# Reshaping a nanobody around a target's loop arginine

An arginine in a loop sits at the heart of this binding site, offering a binder its positive tip, its long hydrocarbon stem and its polar backbone. It belongs to a protein target listed under the name UDP-glucose, and the sequence here may be just one domain of it.

Target sequence: MAPVQVKKICCIGAGYVGGPTCAVIALKCPDIQVTIVDLNQARVDAWNSPDFALPIYEPGLVDVVKEARGRNLFFSTDVDKGIQEADLIFVSVNTPTKKSGVGAGLLLT

Starting binder, a nanobody of 113 residues: QVQLQESGGGLVQPGGSLRLSCAASGTIVSRNSMGWYRQAPGKERELVASILSSGTTNYAESVEGRFTISRDNVKNTLYLQMNSLKPEDTAMYYCRDFWHDSWGQGTQVTVSS

In silico complex, binder last:
Amino acid sequence: MAPVQVKKICCIGAGYVGGPTCAVIALKCPDIQVTIVDLNQARVDAWNSPDFALPIYEPGLVDVVKEARGRNLFFSTDVDKGIQEADLIFVSVNTPTKKSGVGAGLLLT
Amino acid sequence: QVQLQESGGGLVQPGGSLRLSCAASGTIVSRNSMGWYRQAPGKERELVASILSSGTTNYAESVEGRFTISRDNVKNTLYLQMNSLKPEDTAMYYCRDFWHDSWGQGTQVTVSS
Repeated sequence: MAPVQVKKICCIGAGYVGGPTCAVIALKCPDIQVTIVDLNQARVDAWNSPDFALPIYEPGLVDVVKEARGRNLFFSTDVDKGIQEADLIFVSVNTPTKKSGVGAGLLLT
Repeated sequence: QVQLQESGGGLVQPGGSLRLSCAASGTIVSRNSMGWYRQAPGKERELVASILSSGTTNYAESVEGRFTISRDNVKNTLYLQMNSLKPEDTAMYYCRDFWHDSWGQGTQVTVSS
């Protein structure tokens, strides 16, 4: 089987795991467009804030977002478009009803 | 070793157009993710446009609809077509190869009446 060339990644979930993890992927892999999707508009707005008032504190994260956002890293509430366009989908969601074992998952489209 | 050389800057009236060129050696423009940045006096350098190896393009909101990033495989050259120029577009413009973290030396664009 020939290797799959990944050009677009969609990360489902902009929370504590998905946000920082996929942002670092975008920083380190400038040839890959990374779109982080989340239905929570307030969270997406915070990731997109012009003053980098990110919804998550992690040392160095602001610098990652400053470098990659707009370049090849994007945050959106359009989950369907993100999935439709992706070559690779990471699932990293935190369900409100329980802490499941579902972390970042791989779905090759 | 990657070498990038910008050209095409100059003085232009508001509403005018310029096309910037970034000639590259030591890298293949058609296969690399690259971008244009600008730095106005007293401001931080900002991303203006990017083109990824896949051909996907992205633009800063302030220039979307007015600027177009493109590349020419034969000439190994990255372009920035700048239309409907405004005084706030005045800056030193730089091209950048994202993988090699390489920058050109810049070309000045001045939009003034």

Every structure and outcome below is computed, with each mutant judged at its predicted interface, and nothing is measured. Residues are numbered sequentially along each chain, without an antibody numbering scheme.

In the starting model, that arginine, Arg71, is surrounded by the binder's framework residue Leu47, by Ser50 and Asn58 of the CDR2 loop, and by Phe98 of CDR3. The binder's Arg96 lies close by and forms a salt bridge with target Glu67. Binder Ser33 and Trp99 meet target Pro30 and Asp31, while CDR2 also reaches target Lys7, Gln33, Asn72 and Phe74. A script chooses the substitutions, always making them in the binder and in the best design so far.

1. Does the p.Leu52Met mutant hold on to the target more tightly? Seemingly not; its predicted grip loosens greatly. Leu52, in CDR2, rests against target Gln33 and Asn72, whereas the methionine mutant has no reliable placement on the target. Both side chains are hydrophobic, so leucine's compact, branched shape may be what suits this spot. The starting design stays.

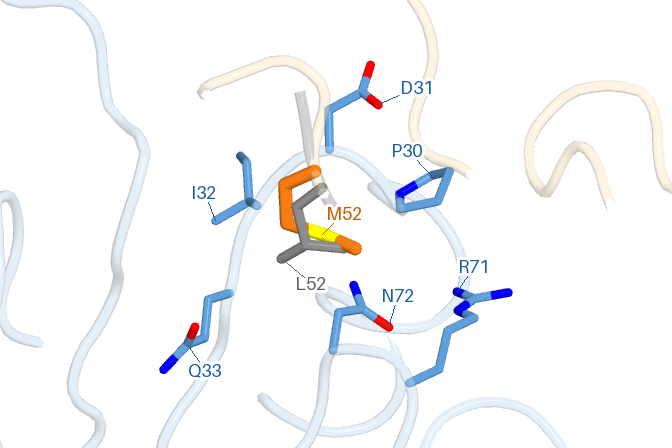
The p.Leu52Met site near target Gln33, Arg71 and Asn72, with the old side chain in gray, the new one in orange and target residues in blue. These views use one predicted model apiece and draw its polar contacts as dashes; the text follows the consensus of the predictions, so the two can differ.

2. Could p.Ser53Thr with p.Phe98Leu give the binder a tighter hold? No, the modelled hold is looser. Beforehand, Ser53 in CDR2 touches target Asp31, and Phe98 lies against target Pro30 and Arg71. Afterwards, the binder's position is uncertain. Losing a flat ring beside proline and arginine could be costly, but threonine's added methyl group might also contribute. Neither substitution is kept.

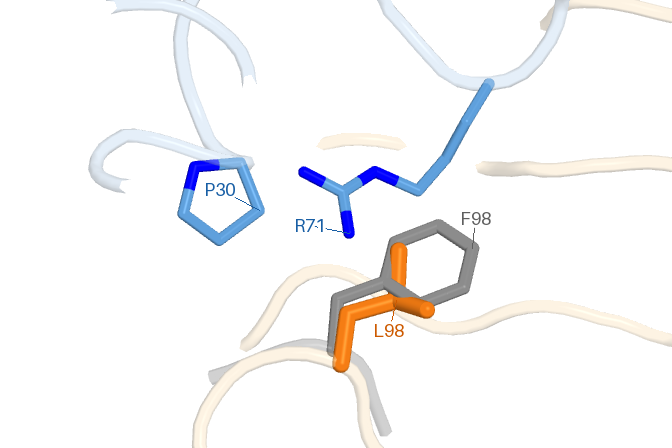
The p.Phe98Leu substitution beside target Pro30 and Arg71.

3. Would the p.Asn32Tyr mutant be a stronger or a weaker candidate for binding? Weaker, the prediction suggests. Asn32, in CDR1, has no consistent contact with the target, and the tyrosine mutant cannot be placed with confidence. The contacts therefore do not explain the loss, and the asparagine stays.

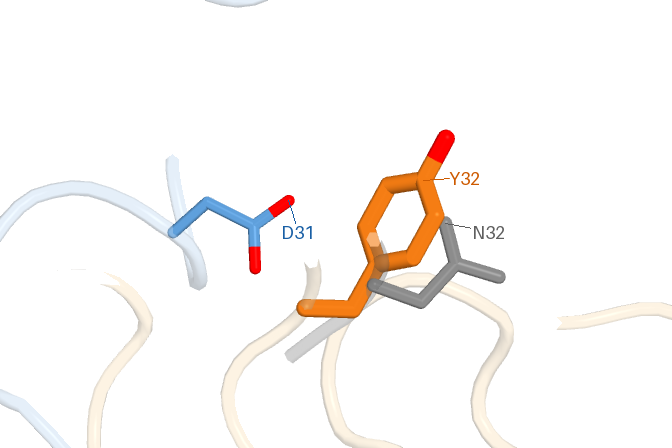
The p.Asn32Tyr substitution with target Asp31.

4. Is the p.Thr56Leu mutant an improvement over the best design so far? Yes, it is predicted to bind better. Thr56, in CDR2, only grazes target Lys8 and Gln33, while leucine settles against both. These strand residues have polar tips but carbon-rich stems, which a longer nonpolar side chain can plausibly cover. Leu56 is carried forward.

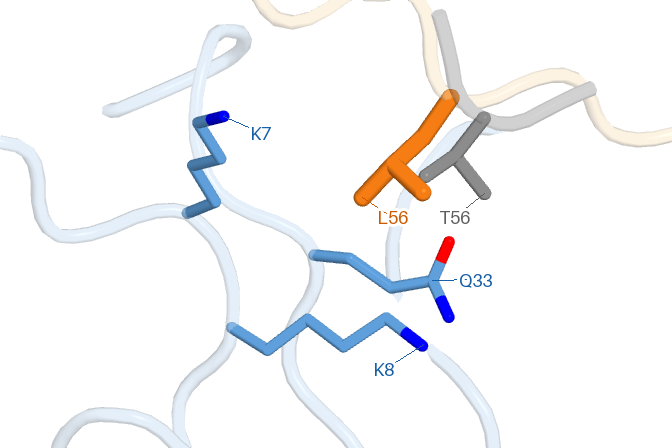
The p.Thr56Leu substitution near target Lys7, Lys8 and Gln33.

5. Could p.Ser33His boost the binder's affinity? No, it is expected to reduce binding sharply. The binder's Ser33, in CDR1, nestles against target Pro30 and hydrogen bonds to both the Pro30 backbone and Asp31. With histidine, no dependable complex emerges. Histidine can form hydrogen bonds too, but its ring probably needs more room than the small hydroxyl does. Ser33 remains.

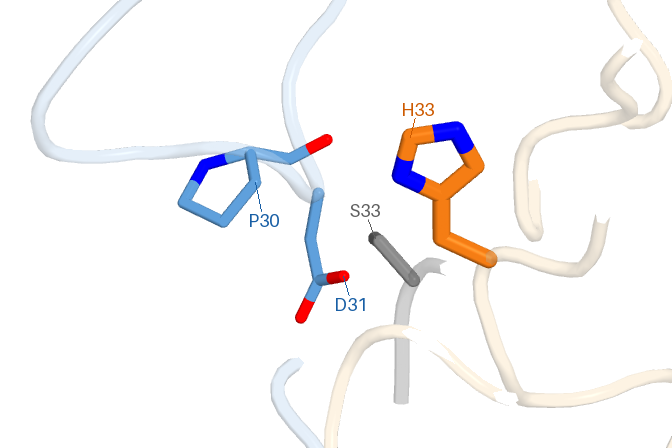
The p.Ser33His substitution beside target Pro30 and Asp31.

6. Would one expect the mutant with p.Leu56Asn and p.Phe98Tyr to bind less well than the best design so far? Yes, weaker binding is predicted. Asn56 merely brushes target Lys8 and Gln33, where leucine fits closely. Tyr98 keeps phenylalanine's contacts with target Pro30 and Arg71. That makes position 56 the likelier cause, although this pair cannot show whether tyrosine's hydroxyl is harmless. Both substitutions are dropped.

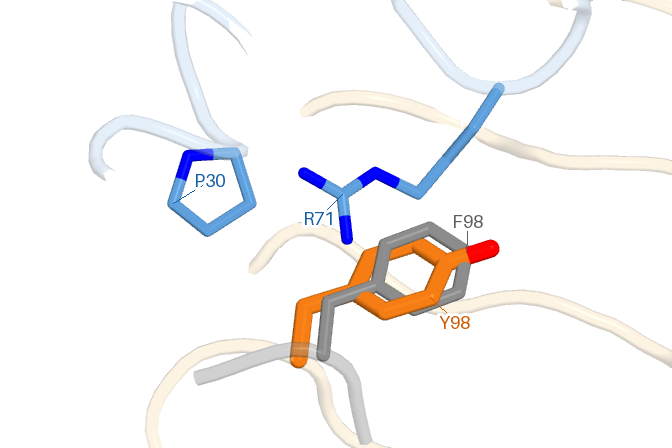
The p.Phe98Tyr substitution beside target Pro30 and Arg71.

7. Does the mutant with p.Asn58Tyr and p.Phe98Leu grip the target more tightly? Seemingly not; its computed grip is far looser. In the best design so far, Asn58 hydrogen bonds to target Gln33 and the Arg71 backbone and leans on Phe74, while Phe98 covers target Pro30 and Arg71. The mutant has no trustworthy bound arrangement. Crowding at position 58, loss of the ring at 98, or both could be responsible, and neither substitution is kept.

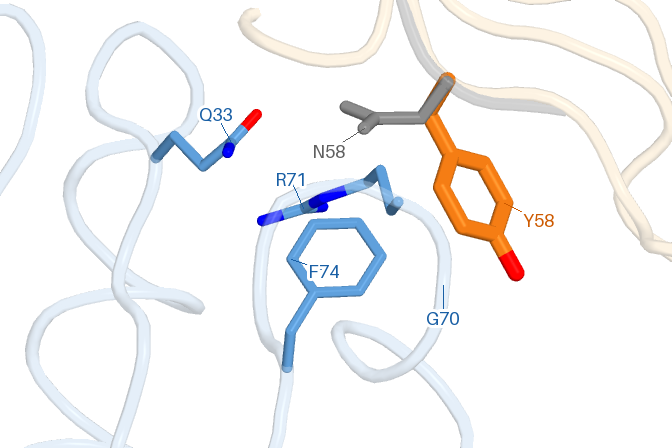
The p.Asn58Tyr substitution, laid onto the earlier design's pose, with target Gln33, Gly70, Arg71 and Phe74.

8. Could p.Ser54Glu tighten the binder's hold? No, the predicted hold is much looser. Ser54, in CDR2, touches target Lys7, so a negative charge might look attractive here. Yet the glutamate mutant cannot be positioned reliably, leaving no evidence of a salt bridge. Its extra length may fit poorly, or its charge may be unwelcome near target Asp31, which touches the neighbouring binder residue. Ser54 stays.

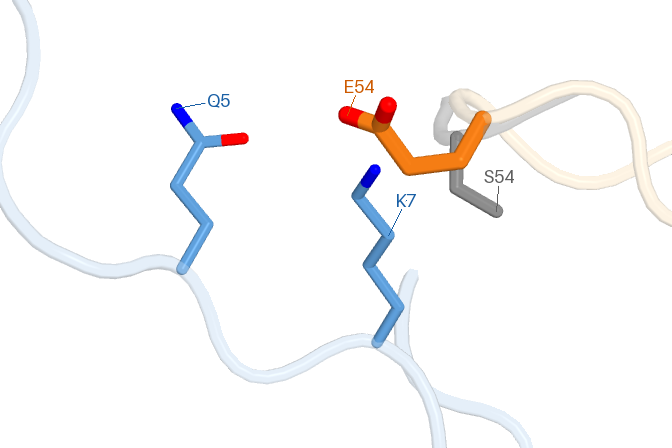
The p.Ser54Glu substitution near target Gln5 and Lys7.

9. Would the p.Trp99Tyr mutant be a stronger or a weaker candidate? Neither; its predicted binding is about the same. In the model of the best design so far, Trp99 in CDR3 rests on target Pro30. Tyrosine keeps that contact and also touches and hydrogen bonds to Asp31. Either aromatic side chain seems acceptable, and an added hydrogen bond need not bring a net gain. Trp99 is retained.

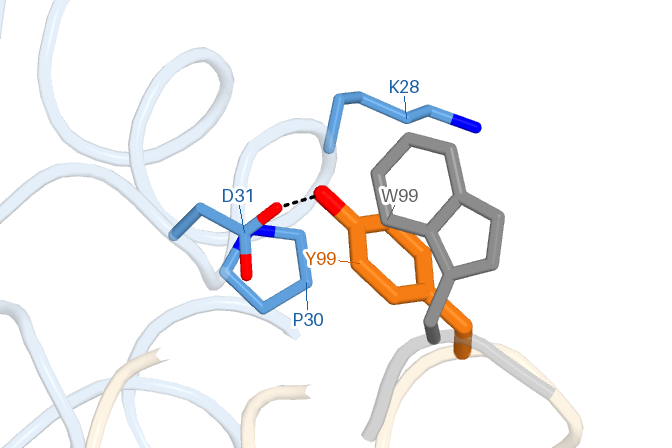
The p.Trp99Tyr substitution with target Lys28, Pro30 and Asp31.

10. Is the p.Ser50Leu mutant an improvement over the best design so far? No, it is a large step backward in predicted binding. Ser50 sits against target Arg71 and hydrogen bonds to its backbone. Leucine's side chain cannot make that bond and is considerably bulkier, which may be why the mutant finds no convincing position on the target. Serine is kept.

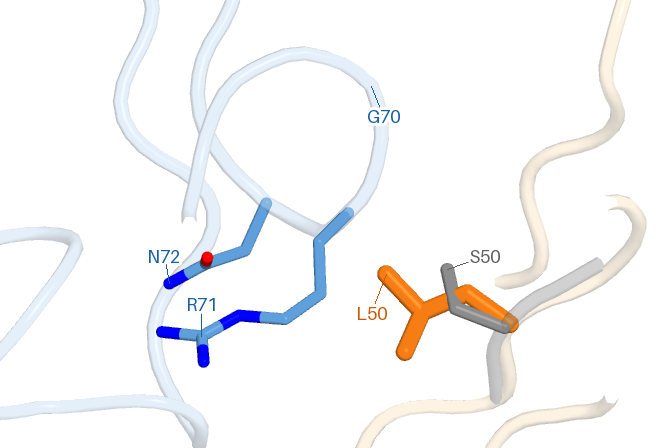
The p.Ser50Leu substitution, laid onto the earlier design's pose, with target Gly70, Arg71 and Asn72.

11. Could p.Ser53Arg boost affinity for the target? Yes, it is predicted to strengthen binding. At this stage Ser53 touches target Asp31 and hydrogen bonds to it. Arginine keeps the contact but loses the hydrogen bond, so the contacts alone do not explain the gain. A positive charge near the acidic aspartate may help, though no salt bridge is modelled. Arg53 is carried forward alongside Leu56.

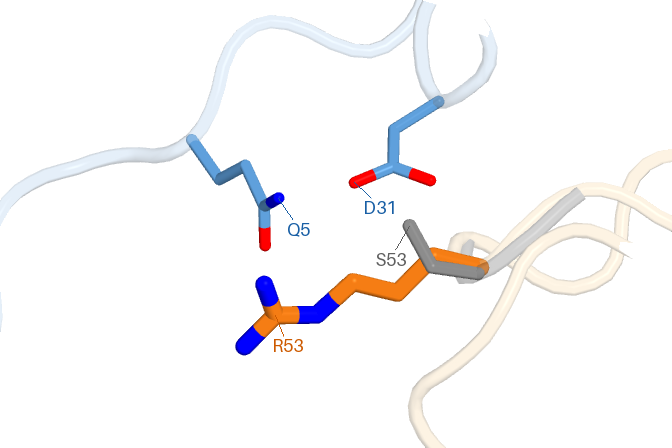
The p.Ser53Arg substitution near target Gln5 and Asp31.

12. Would one expect p.Leu56Asn on its own to weaken binding relative to the best design so far? Yes, the computed binding is weaker. Leucine's close fit against target Lys8 and Gln33 gives way to glancing contact with these residues and Lys7. The binder's Asn58 also loses its hydrogen bond to Gln33. With the substitution now isolated, it appears that leucine both covers this patch and steadies a nearby polar contact. Leu56 stays.

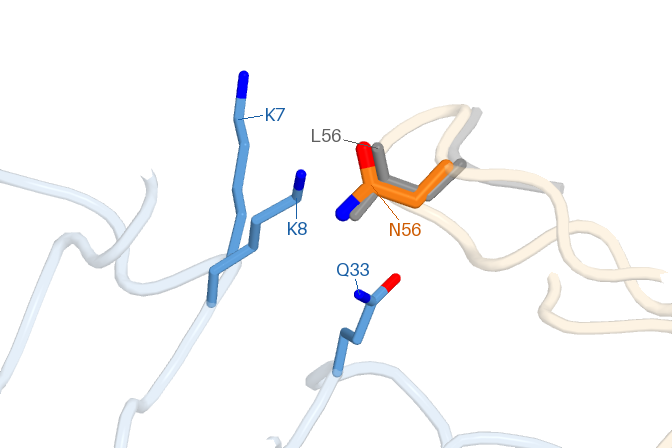
The p.Leu56Asn substitution near target Lys7, Lys8 and Gln33.

13. Does the p.Leu52Arg mutant hold the target more firmly? Seemingly not; its modelled grip slackens dramatically. Leu52 lies against target Gln33 and Asn72, and with arginine the binding geometry becomes uncertain. Burying a charge could be costly, but neutral methionine also fares badly here, so a poor fit for long, flexible side chains is the simpler inference. Leu52 remains.

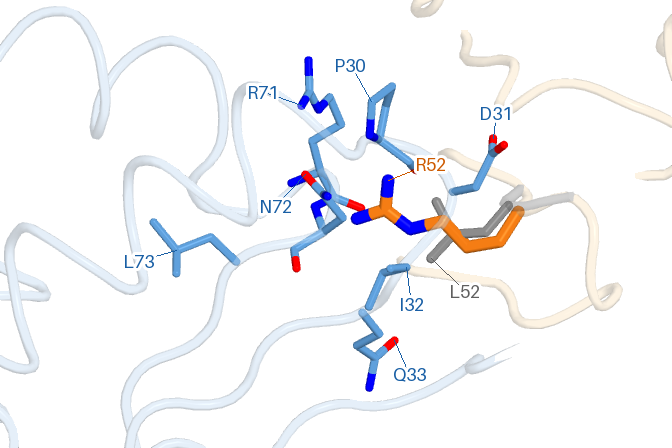
The p.Leu52Arg substitution, laid onto the earlier design's pose, with target residues including Asp31, Gln33 and Asn72.

14. Could p.Asn32Ser with p.Trp99Arg give the binder a tighter hold? Yes, a tighter hold is predicted. Going in, Trp99 touches target Pro30 and Asp31 and hydrogen bonds to the latter. Arg99 trades these contacts for a salt bridge with Asp31, while position 32 has no lasting target contact before or after. Elsewhere, binder Ser33 and Asn58 lose their hydrogen bonds to the backbones of target Pro30 and Arg71, respectively. The new charge pair plausibly outweighs those losses, but an indirect contribution from Ser32 cannot be excluded. Both substitutions are carried forward.

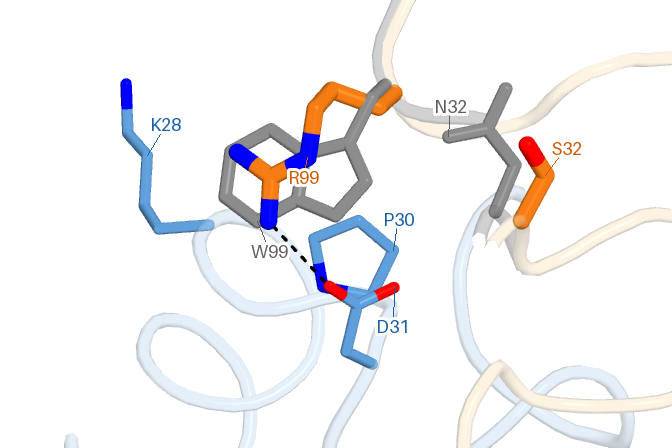
The p.Trp99Arg and p.Asn32Ser substitutions with target Lys28, Pro30 and Asp31.

15. Would the p.Asn58Gln mutant be a stronger or a weaker candidate? Much weaker, according to the prediction. Glutamine still touches target Phe74 but loses asparagine's hydrogen bond to Gln33. The two side chains end in the same amide, so the extra methylene group probably pushes it out of bonding position. Asn58 is kept.

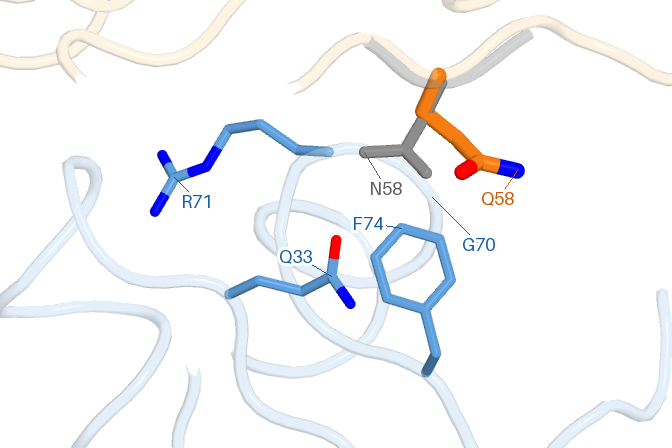
The p.Asn58Gln substitution with target Gln33, Gly70, Arg71 and Phe74.

16. Is p.Ser50Leu an improvement when made in the updated design? No, it is again a large step backward in computed binding. Ser50 still touches target Arg71 and bonds to its backbone, and the leucine mutant again lacks a credible placement. The same result in two backgrounds suggests a local need for a small, polar side chain. Ser50 stays.

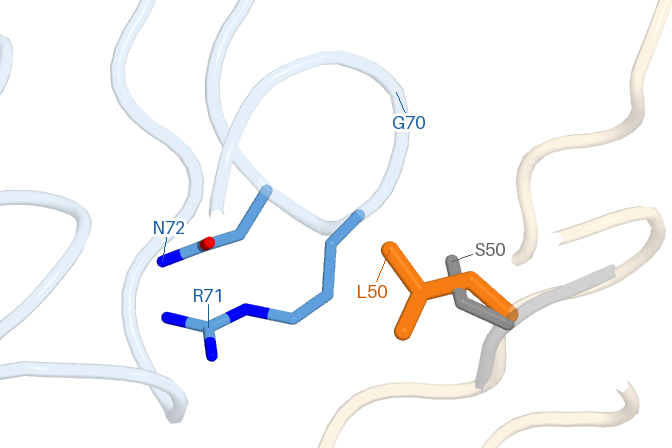
The p.Ser50Leu substitution, laid onto the preceding design's pose, beside target Gly70, Arg71 and Asn72.

17. Could p.Phe98Met boost the binder's affinity? No, it is predicted to reduce binding greatly. Phenylalanine spans target Pro30 and Arg71, whereas methionine reaches only Arg71. Binder Ser33 regains its hydrogen bond to the Pro30 backbone but no longer fits snugly against Asp31, and Arg99 loses its salt bridge to that aspartate. The rigid ring may therefore help hold the surrounding contacts in register. Phe98 remains.

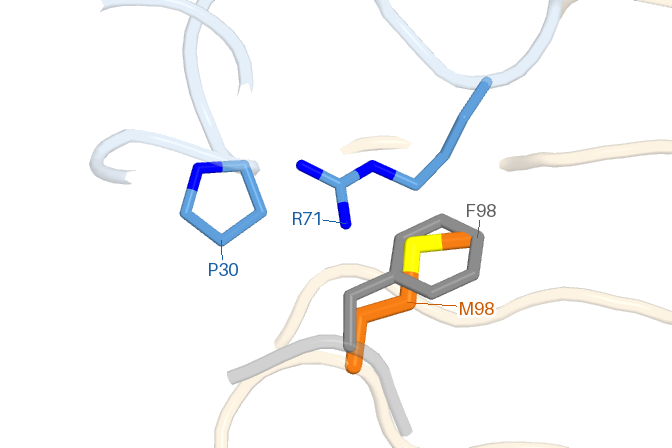
The p.Phe98Met substitution beside target Pro30 and Arg71.

The best design overall is mutant 14, which carries p.Asn32Ser, p.Ser53Arg, p.Thr56Leu and p.Trp99Arg. It is predicted to bind far better than the starting nanobody, with moderate confidence in the modelled interface.

Final sequence: QVQLQESGGGLVQPGGSLRLSCAASGTIVSRSSMGWYRQAPGKERELVASILRSGLTNYAESVEGRFTISRDNVKNTLYLQMNSLKPEDTAMYYCRDFRHDSWGQGTQVTVSS

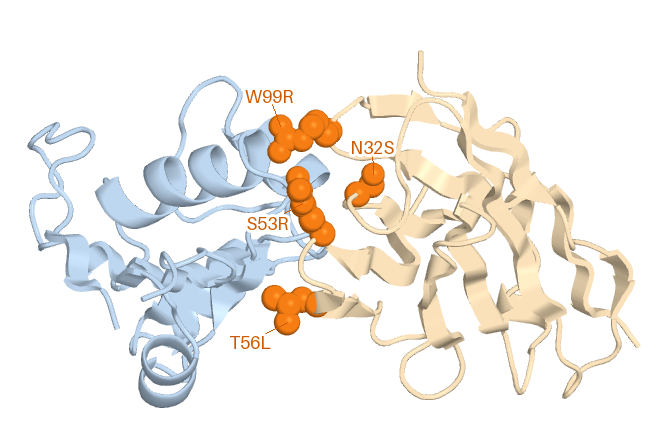
The whole final complex, with the target in pale blue, the binder in pale orange and the side chains that differ from the start as orange spheres.

So what does this target want from a binder? Around target Arg71, the predictions favor a small hydrogen-bonding serine at binder position 50 and an aromatic ring at 98 that also reaches target Pro30. Binder Leu47 and the salt bridge from Arg96 to target Glu67 complete this region, though neither is tested by substitution.

Around target Asp31, they favor a small serine at binder position 33 and positive charge nearby: arginine at 53, and arginine at 99, whose benefit is seen only together with Ser32. Around target Gln33, they favor branched, nonpolar leucines at binder positions 52 and 56, the latter also covering target Lys8, and the short amide of asparagine at 58.

The predictions argue against bulk at binder positions 33 and 50, long flexible side chains at 52, glutamate at 54, short polar side chains at 56, a longer amide at 58 and loss of the ring at 98. They favor preserving the close-fitting centre of the interface while adding nonpolar reach and complementary charge around it.